# Fitting a nanobody to a bacterial NIL domain

A glutamate sits on a strand of the target, a bacterial NIL domain-containing protein, placing a negative charge beside a patch of leucine, methionine and tyrosine side chains. The binder facing this site is a nanobody. Every structure and outcome here is computed, and nothing has been measured.

Target sequence: MKSPKEKVCERVYLTFPKDLVKEPIVCWLAKKFDIIFNIRGSTVTSEMGLVAIEIEGERGEVEKALQWLRDKGVLVEPIEKNVIE

Starting nanobody: EVQLVESGGGLVQPGGSLTLSCAASGFTFSRYSMAWYRQAPGKKRELVAYINTVGGALYMDSVKGRFTISRDNAKNSVYLQMNSLRAEDTAVYYCAAVVRILYDGLIEPDYYWGQGTLVTVSS

Backbone model:
């Protein structure tokens, strides 16, 4: 049972549906939560955006941030470590 | 040697239902997001539904509530359940695999495509 104050680093793919690709979701994420994140890569098509992101902060804040993304309609998918390119 | 084979298309009346299936081989299916696209005559191919590796799904607005995408990683298969079909759903439907973006970099999407299956919604 991990403390909400424990510092964690989560690595996820975010998939943005077409109607959210033009929204400043990443900007609002940074303003709403006390977290630090790093965008590891991105691609945008006419139908969706895919962003690989690393989010760091207290567990409770990171969990709130990820849930907020899901509530906005963003798909959140874990990045598996040690995947061979 | 990557193969995506669609099935389940056909002629159906408005309000009817069809289930499309796509059997995949030649790649590690569980590591790829999958999608259904469709192309009507004279129109560009458009994304209908998308499913990530953990089952999260996105739909184009016109099919939300009527279509359901699902996957079965044990059978290397993706499905599209289409209910309440309308004339505007008439199209060739394509199964696609989307290349997964790896942790250490951005990789451009590299789609693998099936041959397509025709769905005709007509009285």
């Amino acid at each position: 049972m991990k403390s909400p104050k424990e510092k964690v680093c989560e690595r996820v793919y975010l998939t943005f549906p077409k109607d959210l690709v033009k929204e400043p979701i990443v900007c609002w994420l940074a303003k709403k939560f006390d977290i630090i994140f790093n965008i590891r890569g991105s691609t945008v098509t006419s139908e969706m955006g895919l962003v690989a992101i690393e989010i760091e902060g207290e567990r409770g804040e990171v969990e709130k941030a990820l849930q907020w993304l899901r509530d906005k309609g963003v798909l959140v998918e874990p990045i598996e470590k040690n995947v061979i390119e | 040697e990557v193969q995506l084979v669609e099935s389940g298309g056909g002629l159906v009346q408005p309000g009817g239902s069809l289930t499309l299936s796509c059997a995949a081989s030649g790649f590690t299916f569980s590591r790829y997001s999958m999608a259904w696209y469709r192309q009507a005559p004279g129109k560009k191919r458009e994304l209908v539904a998308y499913i990530n590796t953990v089952g999260g799904a996105l739909y184009m607005d016109s099919v939300k509530g009527r279509f359901t995408i699902s996957r079965d990683n044990a059978k290397n298969s993706v499905y599209l359940q289409m209910n309440s079909l309308r004339a505007e759903d008439t199209a060739v439907y394509y199964c696609a695999a989307v290349v997964r973006i790896l942790y250490d970099g951005l990789i451009e999407p590299d789609y693998y495509w099936g041959q397509g299956t025709l769905v005709t919604v007509s009285s």

Residues are numbered sequentially along each chain, without an antibody numbering scheme. Every replacement is in the nanobody, whose binding loops are CDR1, CDR2 and CDR3. Each mutant is compared with the parent sequence, meaning the best design so far.

## 1. Asn52 to Met and Gly105 to Ser

Q: Asn52 in CDR2 rests against target Glu77, and Gly105 in CDR3 grazes target Arg40. What happens with Met and Ser in their places?

A: Predicted affinity is far lower, and the nanobody cannot be placed reliably on the target. Either larger side chain might crowd the interface, but their effects cannot be separated.

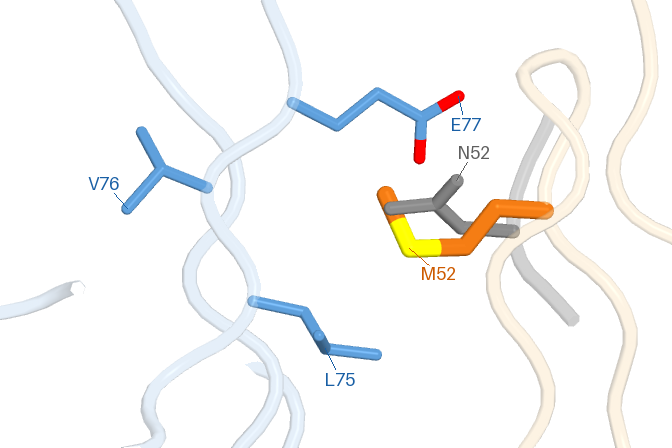
Asn52 to Met is shown with the old side chain gray, the new one orange, and target Leu75, Val76 and Glu77 blue. Dashes in these pictures mark polar contacts in a single prediction; the text counts only contacts that most of the models share.

## 2. Asn52 to His and Tyr111 to Gln

Q: Asn52 contacts target Glu77, while Tyr111 in CDR3 has no lasting partner on the target. How do His and Gln compare?

A: This mutant is a far poorer predicted binder, with no dependable bound arrangement. A bulky ring at position 52 is a plausible cause, though losing Tyr111 could also disturb CDR3.

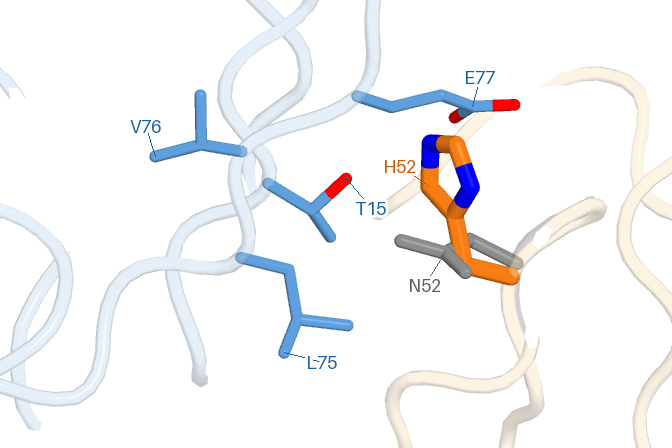
Asn52 to His is overlaid on the parent's pose, near target Thr15, Leu75, Val76 and Glu77.

## 3. Arg100 to Phe and Leu106 to His

Q: In CDR3, Arg100 lies against target Tyr13 and Leu106 brushes target Arg40. What do these two replacements do?

A: Together they are predicted to boost binding, and the mutant becomes the parent sequence. Phe100 meets target Leu50, while His106 still only brushes Arg40. Binder Ile107 gains contact with target Thr43, and binder Thr53 loses its backbone hydrogen bond to target Glu77. A nonpolar ring probably suits the leucine better than a charge does, although neither replacement is tested alone.

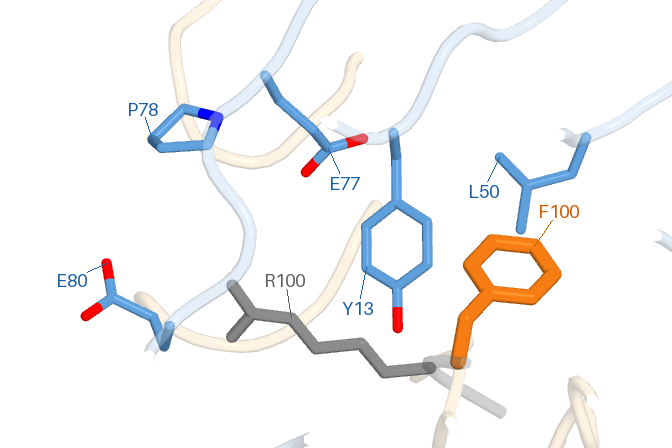
Arg100 to Phe appears with target Tyr13, Leu50, Glu77, Pro78 and Glu80.

## 4. Asn52 to Leu

Q: Asn52 sits against target Glu77. What follows when it becomes leucine, similar in shape but nonpolar?

A: Predicted affinity is much lower. Leu52 touches target Leu75 and Glu77, but binder Val54 loses Glu77. Binder Ser33 and Phe100 now reach target Asn82, and binder Val99 reaches target Ile84. These additions do not compensate, which suggests that the small polar amide at position 52 matters.

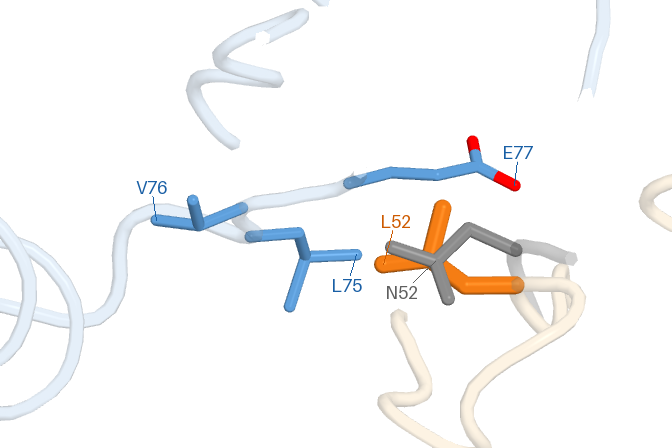
Asn52 to Leu is drawn beside target Leu75, Val76 and Glu77.

## 5. Ser33 to Pro and Ile101 to Arg

Q: Ser33 in CDR1 skims target Glu77, and Ile101 in CDR3 makes no persistent target contact. How does the mutant with Pro and Arg fare?

A: It is a better predicted binder, and both replacements are carried forward. Neither new residue adds a contact, but binder Thr53 regains its backbone hydrogen bond to target Glu77. The benefit may be indirect, through loop shape or charge, and cannot be assigned to either one.

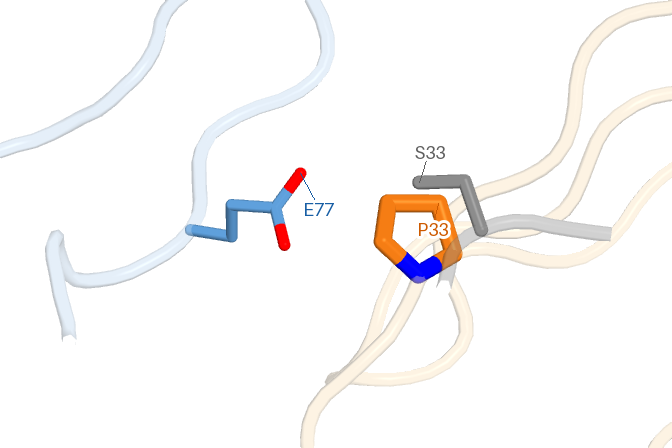
Ser33 to Pro is shown next to target Glu77.

## 6. Ile107 to Arg

Q: Ile107 in CDR3 nestles among target Tyr13, Gly41, Ser42, Thr43, Leu50, Val51 and Ala52. What does arginine do here?

A: It is predicted to diminish binding sharply. The nanobody shifts, and Arg107 is left with a backbone hydrogen bond to target Thr43. This largely nonpolar patch probably cannot accommodate a long, charged side chain.

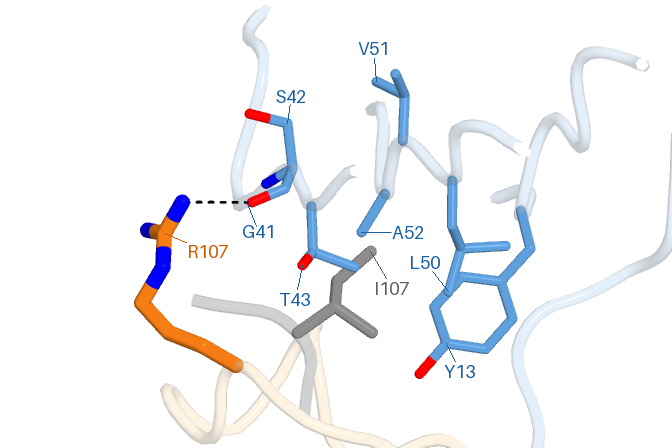
Ile107 to Arg appears with target Tyr13, Gly41 through Thr43, and Leu50 through Ala52.

## 7. Pro109 to Leu

Q: Pro109 in CDR3 leans on target Thr43. How does leucine compare?

A: Predicted affinity is higher, so Leu109 joins the parent sequence. It leans on the same threonine, so the contacts do not explain the gain. A closer fit or a less constrained backbone could contribute.

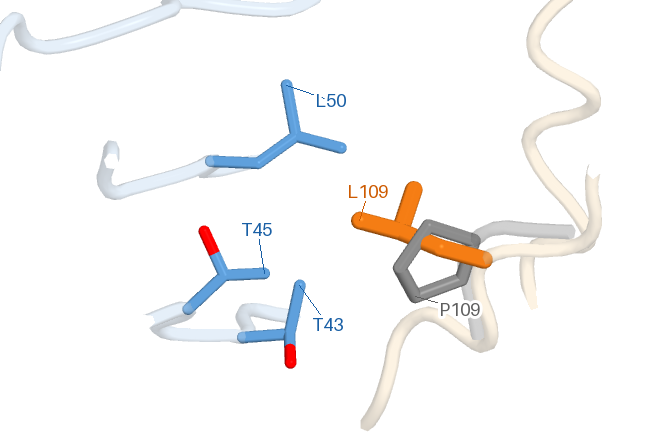
Pro109 to Leu is drawn with target Thr43, Thr45 and Leu50.

## 8. Leu58 to Glu and His106 to Arg

Q: Leu58 in CDR2 lies against target Pro17 and Leu75, while His106 lightly contacts target Arg40, Gly41 and Ser42. What happens when both become charged?

A: The result is a much poorer predicted binder that has no reliable placement. Glutamate probably suits the nonpolar proline and leucine badly, and Arg106 might also be repelled by target Arg40.

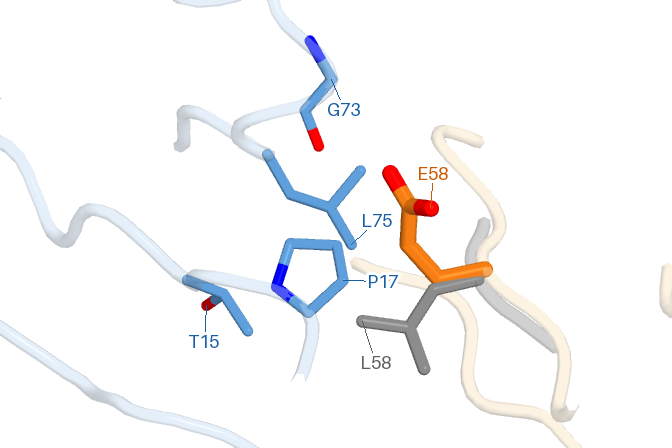
Leu58 to Glu is overlaid on the parent's pose, near target Thr15, Pro17, Gly73 and Leu75.

## 9. Leu58 to Tyr

Q: What if tyrosine takes the place of Leu58 against target Pro17 and Leu75?

A: Predicted affinity is far lower, and no convincing complex emerges. With only one replacement, position 58 is responsible. The space seems to suit a compact aliphatic side chain better than a long, rigid one.

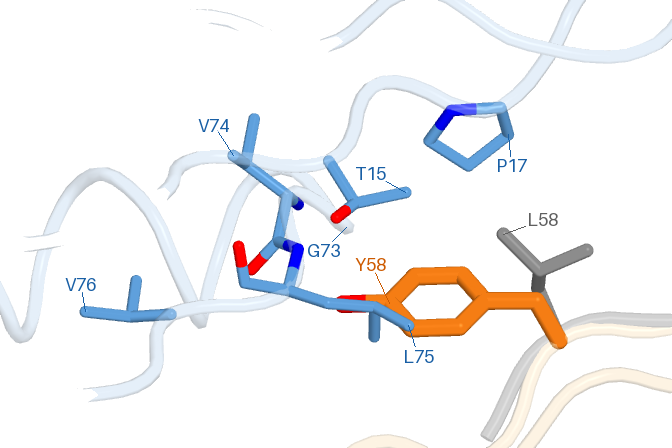
Leu58 to Tyr is laid onto the parent's pose, with target Thr15, Pro17 and Gly73 through Val76.

## 10. Phe100 to Val

Q: Phe100 now contacts target Tyr13 and Leu50. What is the effect of the smaller valine?

A: Predicted affinity is about the same, and the parent sequence keeps Phe100. Val100 reaches both partners. Binder Asp104 gains a salt bridge to target Arg40, while binder Asn52 loses a hydrogen bond to the backbone of target Val76. Nonpolar character may matter more here than an aromatic ring.

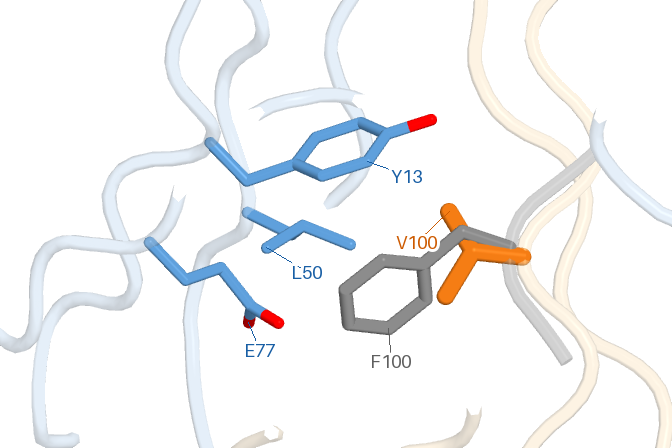
Phe100 to Val is shown with target Tyr13, Leu50 and Glu77.

## 11. His106 to Thr

Q: His106 skims target Arg40, Gly41 and Ser42. How does threonine fare there?

A: The replacement leaves predicted binding essentially unchanged and is not kept. Thr106 makes the same glancing contacts, suggesting that neither side chain contributes much directly.

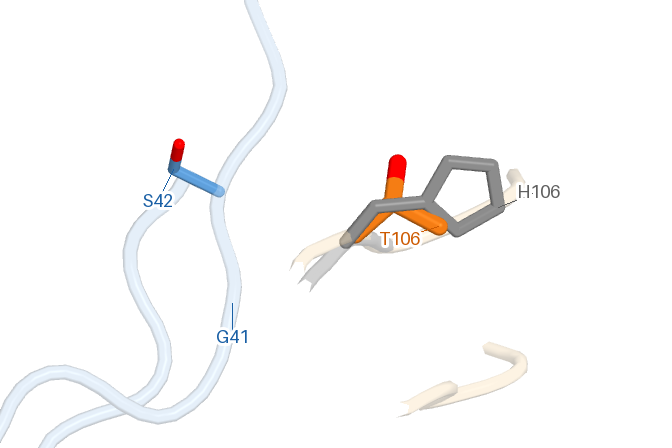
His106 to Thr appears beside target Gly41 and Ser42.

## 12. Pro33 to Tyr

Q: Pro33 only just reaches target Glu77. What does the larger tyrosine do?

A: It is predicted to diminish binding greatly. Tyr33 hydrogen-bonds to target Thr15 and, along with binder Thr53, presses against Glu77. However, binder Tyr50 loses target Leu75, and binder Val54 loses Glu77. The ring appears to make its contacts at the expense of CDR2.

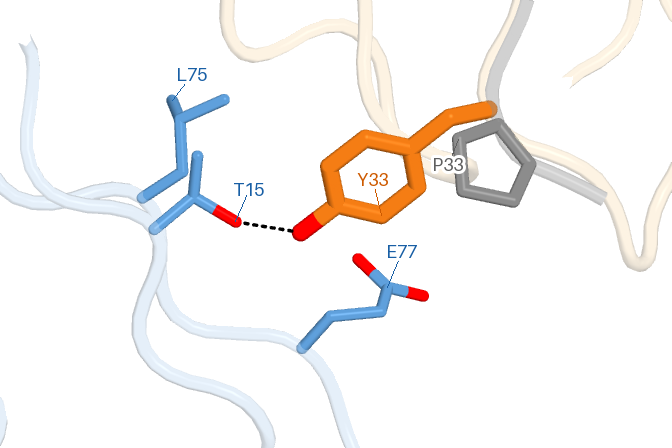
Pro33 to Tyr is drawn with target Thr15, Leu75 and Glu77.

## 13. Tyr50 to Leu and Thr53 to Lys

Q: In CDR2, Tyr50 rests on target Met48 and Leu75, and Thr53 hydrogen-bonds to target Glu77 through both backbone and side chain. What changes with Leu and Lys?

A: The mutant is a comparable predicted binder, so the parent sequence stays. Lys53 forms salt bridges with target Glu77 and Glu80 and hydrogen-bonds to the backbone of target Pro78. The threonine's hydrogen bonds are gone, and binder Leu50 retains only target Met48. Gains and losses may cancel.

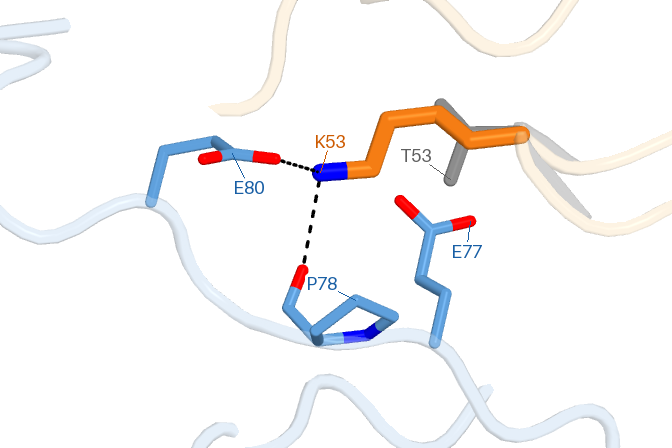
Thr53 to Lys is shown with target Glu77, Pro78 and Glu80.

## 14. Asn52 to Ile and Gly105 to His

Q: Asn52 hydrogen-bonds to the backbone of target Val76 and contacts Glu77, while Gly105 pairs backbone to backbone with target Arg40. How do Ile and His compare?

A: Predicted affinity is lower. His105 keeps the backbone pairing, whereas Ile52 touches target Leu75 and Glu77 without bonding to Val76. Binder Thr53 also settles against Glu77 as Val54 leaves it. Losing the amide is the likelier cause, given mutant 4, though His105 may contribute.

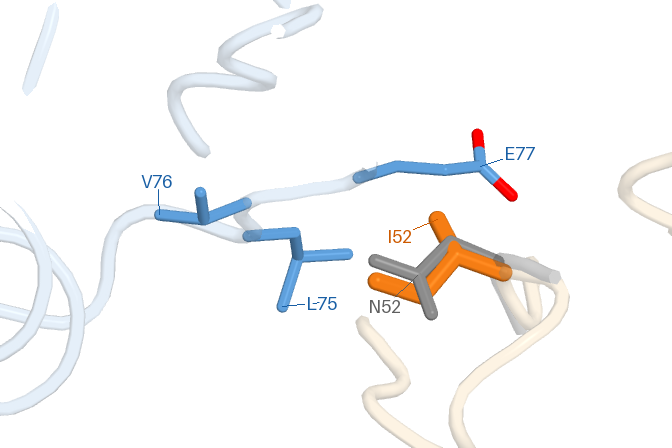
Asn52 to Ile appears with target Leu75, Val76 and Glu77.

## 15. Thr53 to Leu and Ile107 to Leu

Q: Thr53 hydrogen-bonds to target Glu77. Ile107 occupies the patch around target Tyr13 and Leu50 and pairs its backbone with that of target Ser42. What if both become leucine?

A: This is a poorer predicted binder. Leu107 loses target Tyr13, Ala52 and the hydrogen bond with Ser42. Leu53 keeps the backbone bond to Glu77 and reaches target Lys81 and Asn82, but lacks the side-chain bond. Binder Leu109 gains target Leu50, while binder Asn52 and Val54 lose their links to target Val76 and Glu77, respectively. Isoleucine's branching may fit better, but either replacement could be responsible.

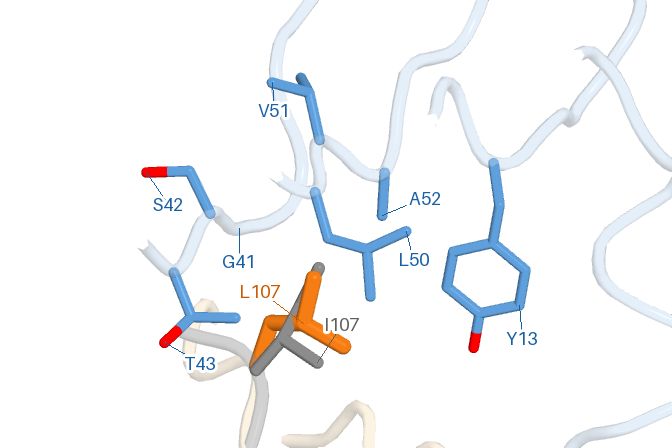
Ile107 to Leu is drawn among target Tyr13, Gly41 through Thr43, and Leu50 through Ala52.

## 16. Gly56 to Ala and Arg101 to Ile

Q: Gly56 in CDR2 grazes target Leu75, and Arg101 grazes target Ile84. What do Ala and Ile bring?

A: Predicted affinity hardly moves, and neither is kept. Ala56 rests against Leu75, while Ile101 has no lasting target contact. Unless the effects cancel, this hints that Pro33 matters more than Arg101 in mutant 5.

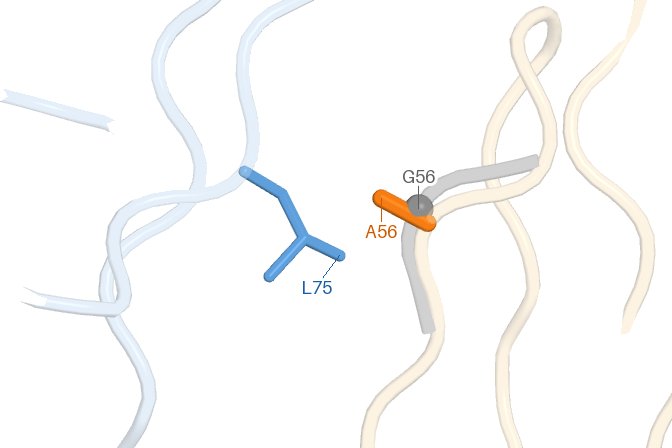
Gly56 to Ala is shown beside target Leu75.

## 17. Leu58 to Phe and Arg101 to Ser

Q: Leu58 contacts target Pro17 and Leu75, and Arg101 brushes target Ile84. How does the mutant with Phe and Ser fare?

A: The pair is predicted to diminish binding severely, leaving no trustworthy bound arrangement. Ser101 cannot be ruled out, but the resemblance to mutant 9 suggests that an aromatic ring fits poorly at position 58, even without a hydroxyl.

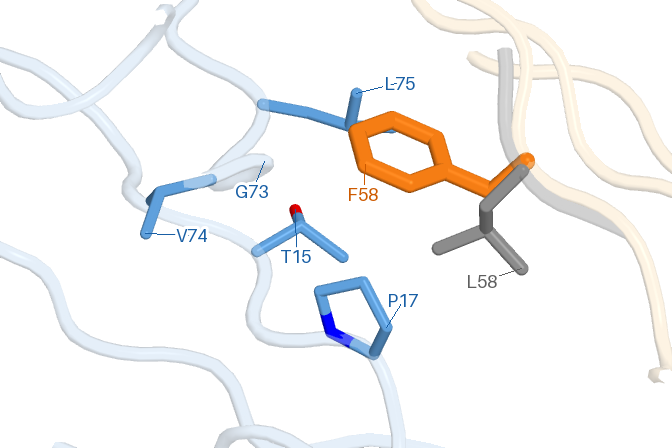
Leu58 to Phe is laid onto the parent's pose, with target Thr15, Pro17 and Gly73 through Leu75.

## What this target wants from a binder

The best design is mutant 7, a far better predicted binder than the start, with a moderately confident modelled interface. It carries Ser33 to Pro, Arg100 to Phe, Ile101 to Arg, Leu106 to His and Pro109 to Leu.

Final nanobody: EVQLVESGGGLVQPGGSLTLSCAASGFTFSRYPMAWYRQAPGKKRELVAYINTVGGALYMDSVKGRFTISRDNAKNSVYLQMNSLRAEDTAVYYCAAVVFRLYDGHIELDYYWGQGTLVTVSS

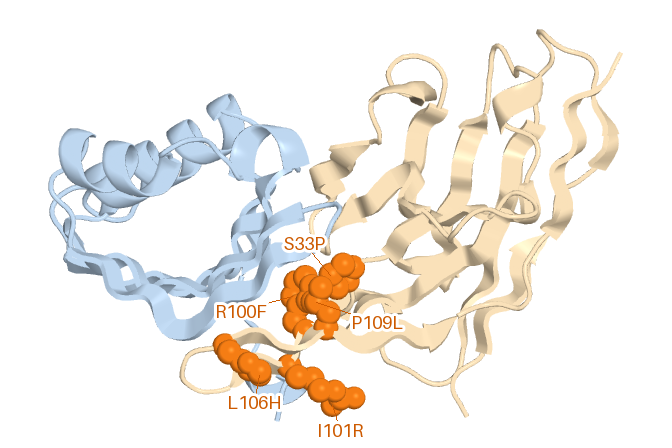
The whole final complex shows the target in pale blue and the binder in pale orange, with side chains that differ from the start as orange spheres.

In CDR2, the predictions favor a small polar amide, Asn52, against target Val76 and Glu77, and a hydrogen-bond donor such as Thr or Lys at position 53. They also favor the compact, nonpolar Leu58 on target Pro17 and Leu75. Nearby in CDR1, proline suits position 33.

In CDR3, they favor Ile107 in the patch around target Tyr13 and Leu50, nonpolar Phe or Val at position 100, and Leu109 on target Thr43. The backbones of binder Gly105 and Ile107 pair with the target strand at Arg40 and Ser42, while positions 101 and 106 appear to allow some variety.

The predictions argue against nonpolar or bulky residues at binder position 52, aromatic rings and probably a negative charge at 58, tyrosine at 33, and arginine at 107. Added contacts alone do not ensure higher predicted affinity, especially when they displace existing ones.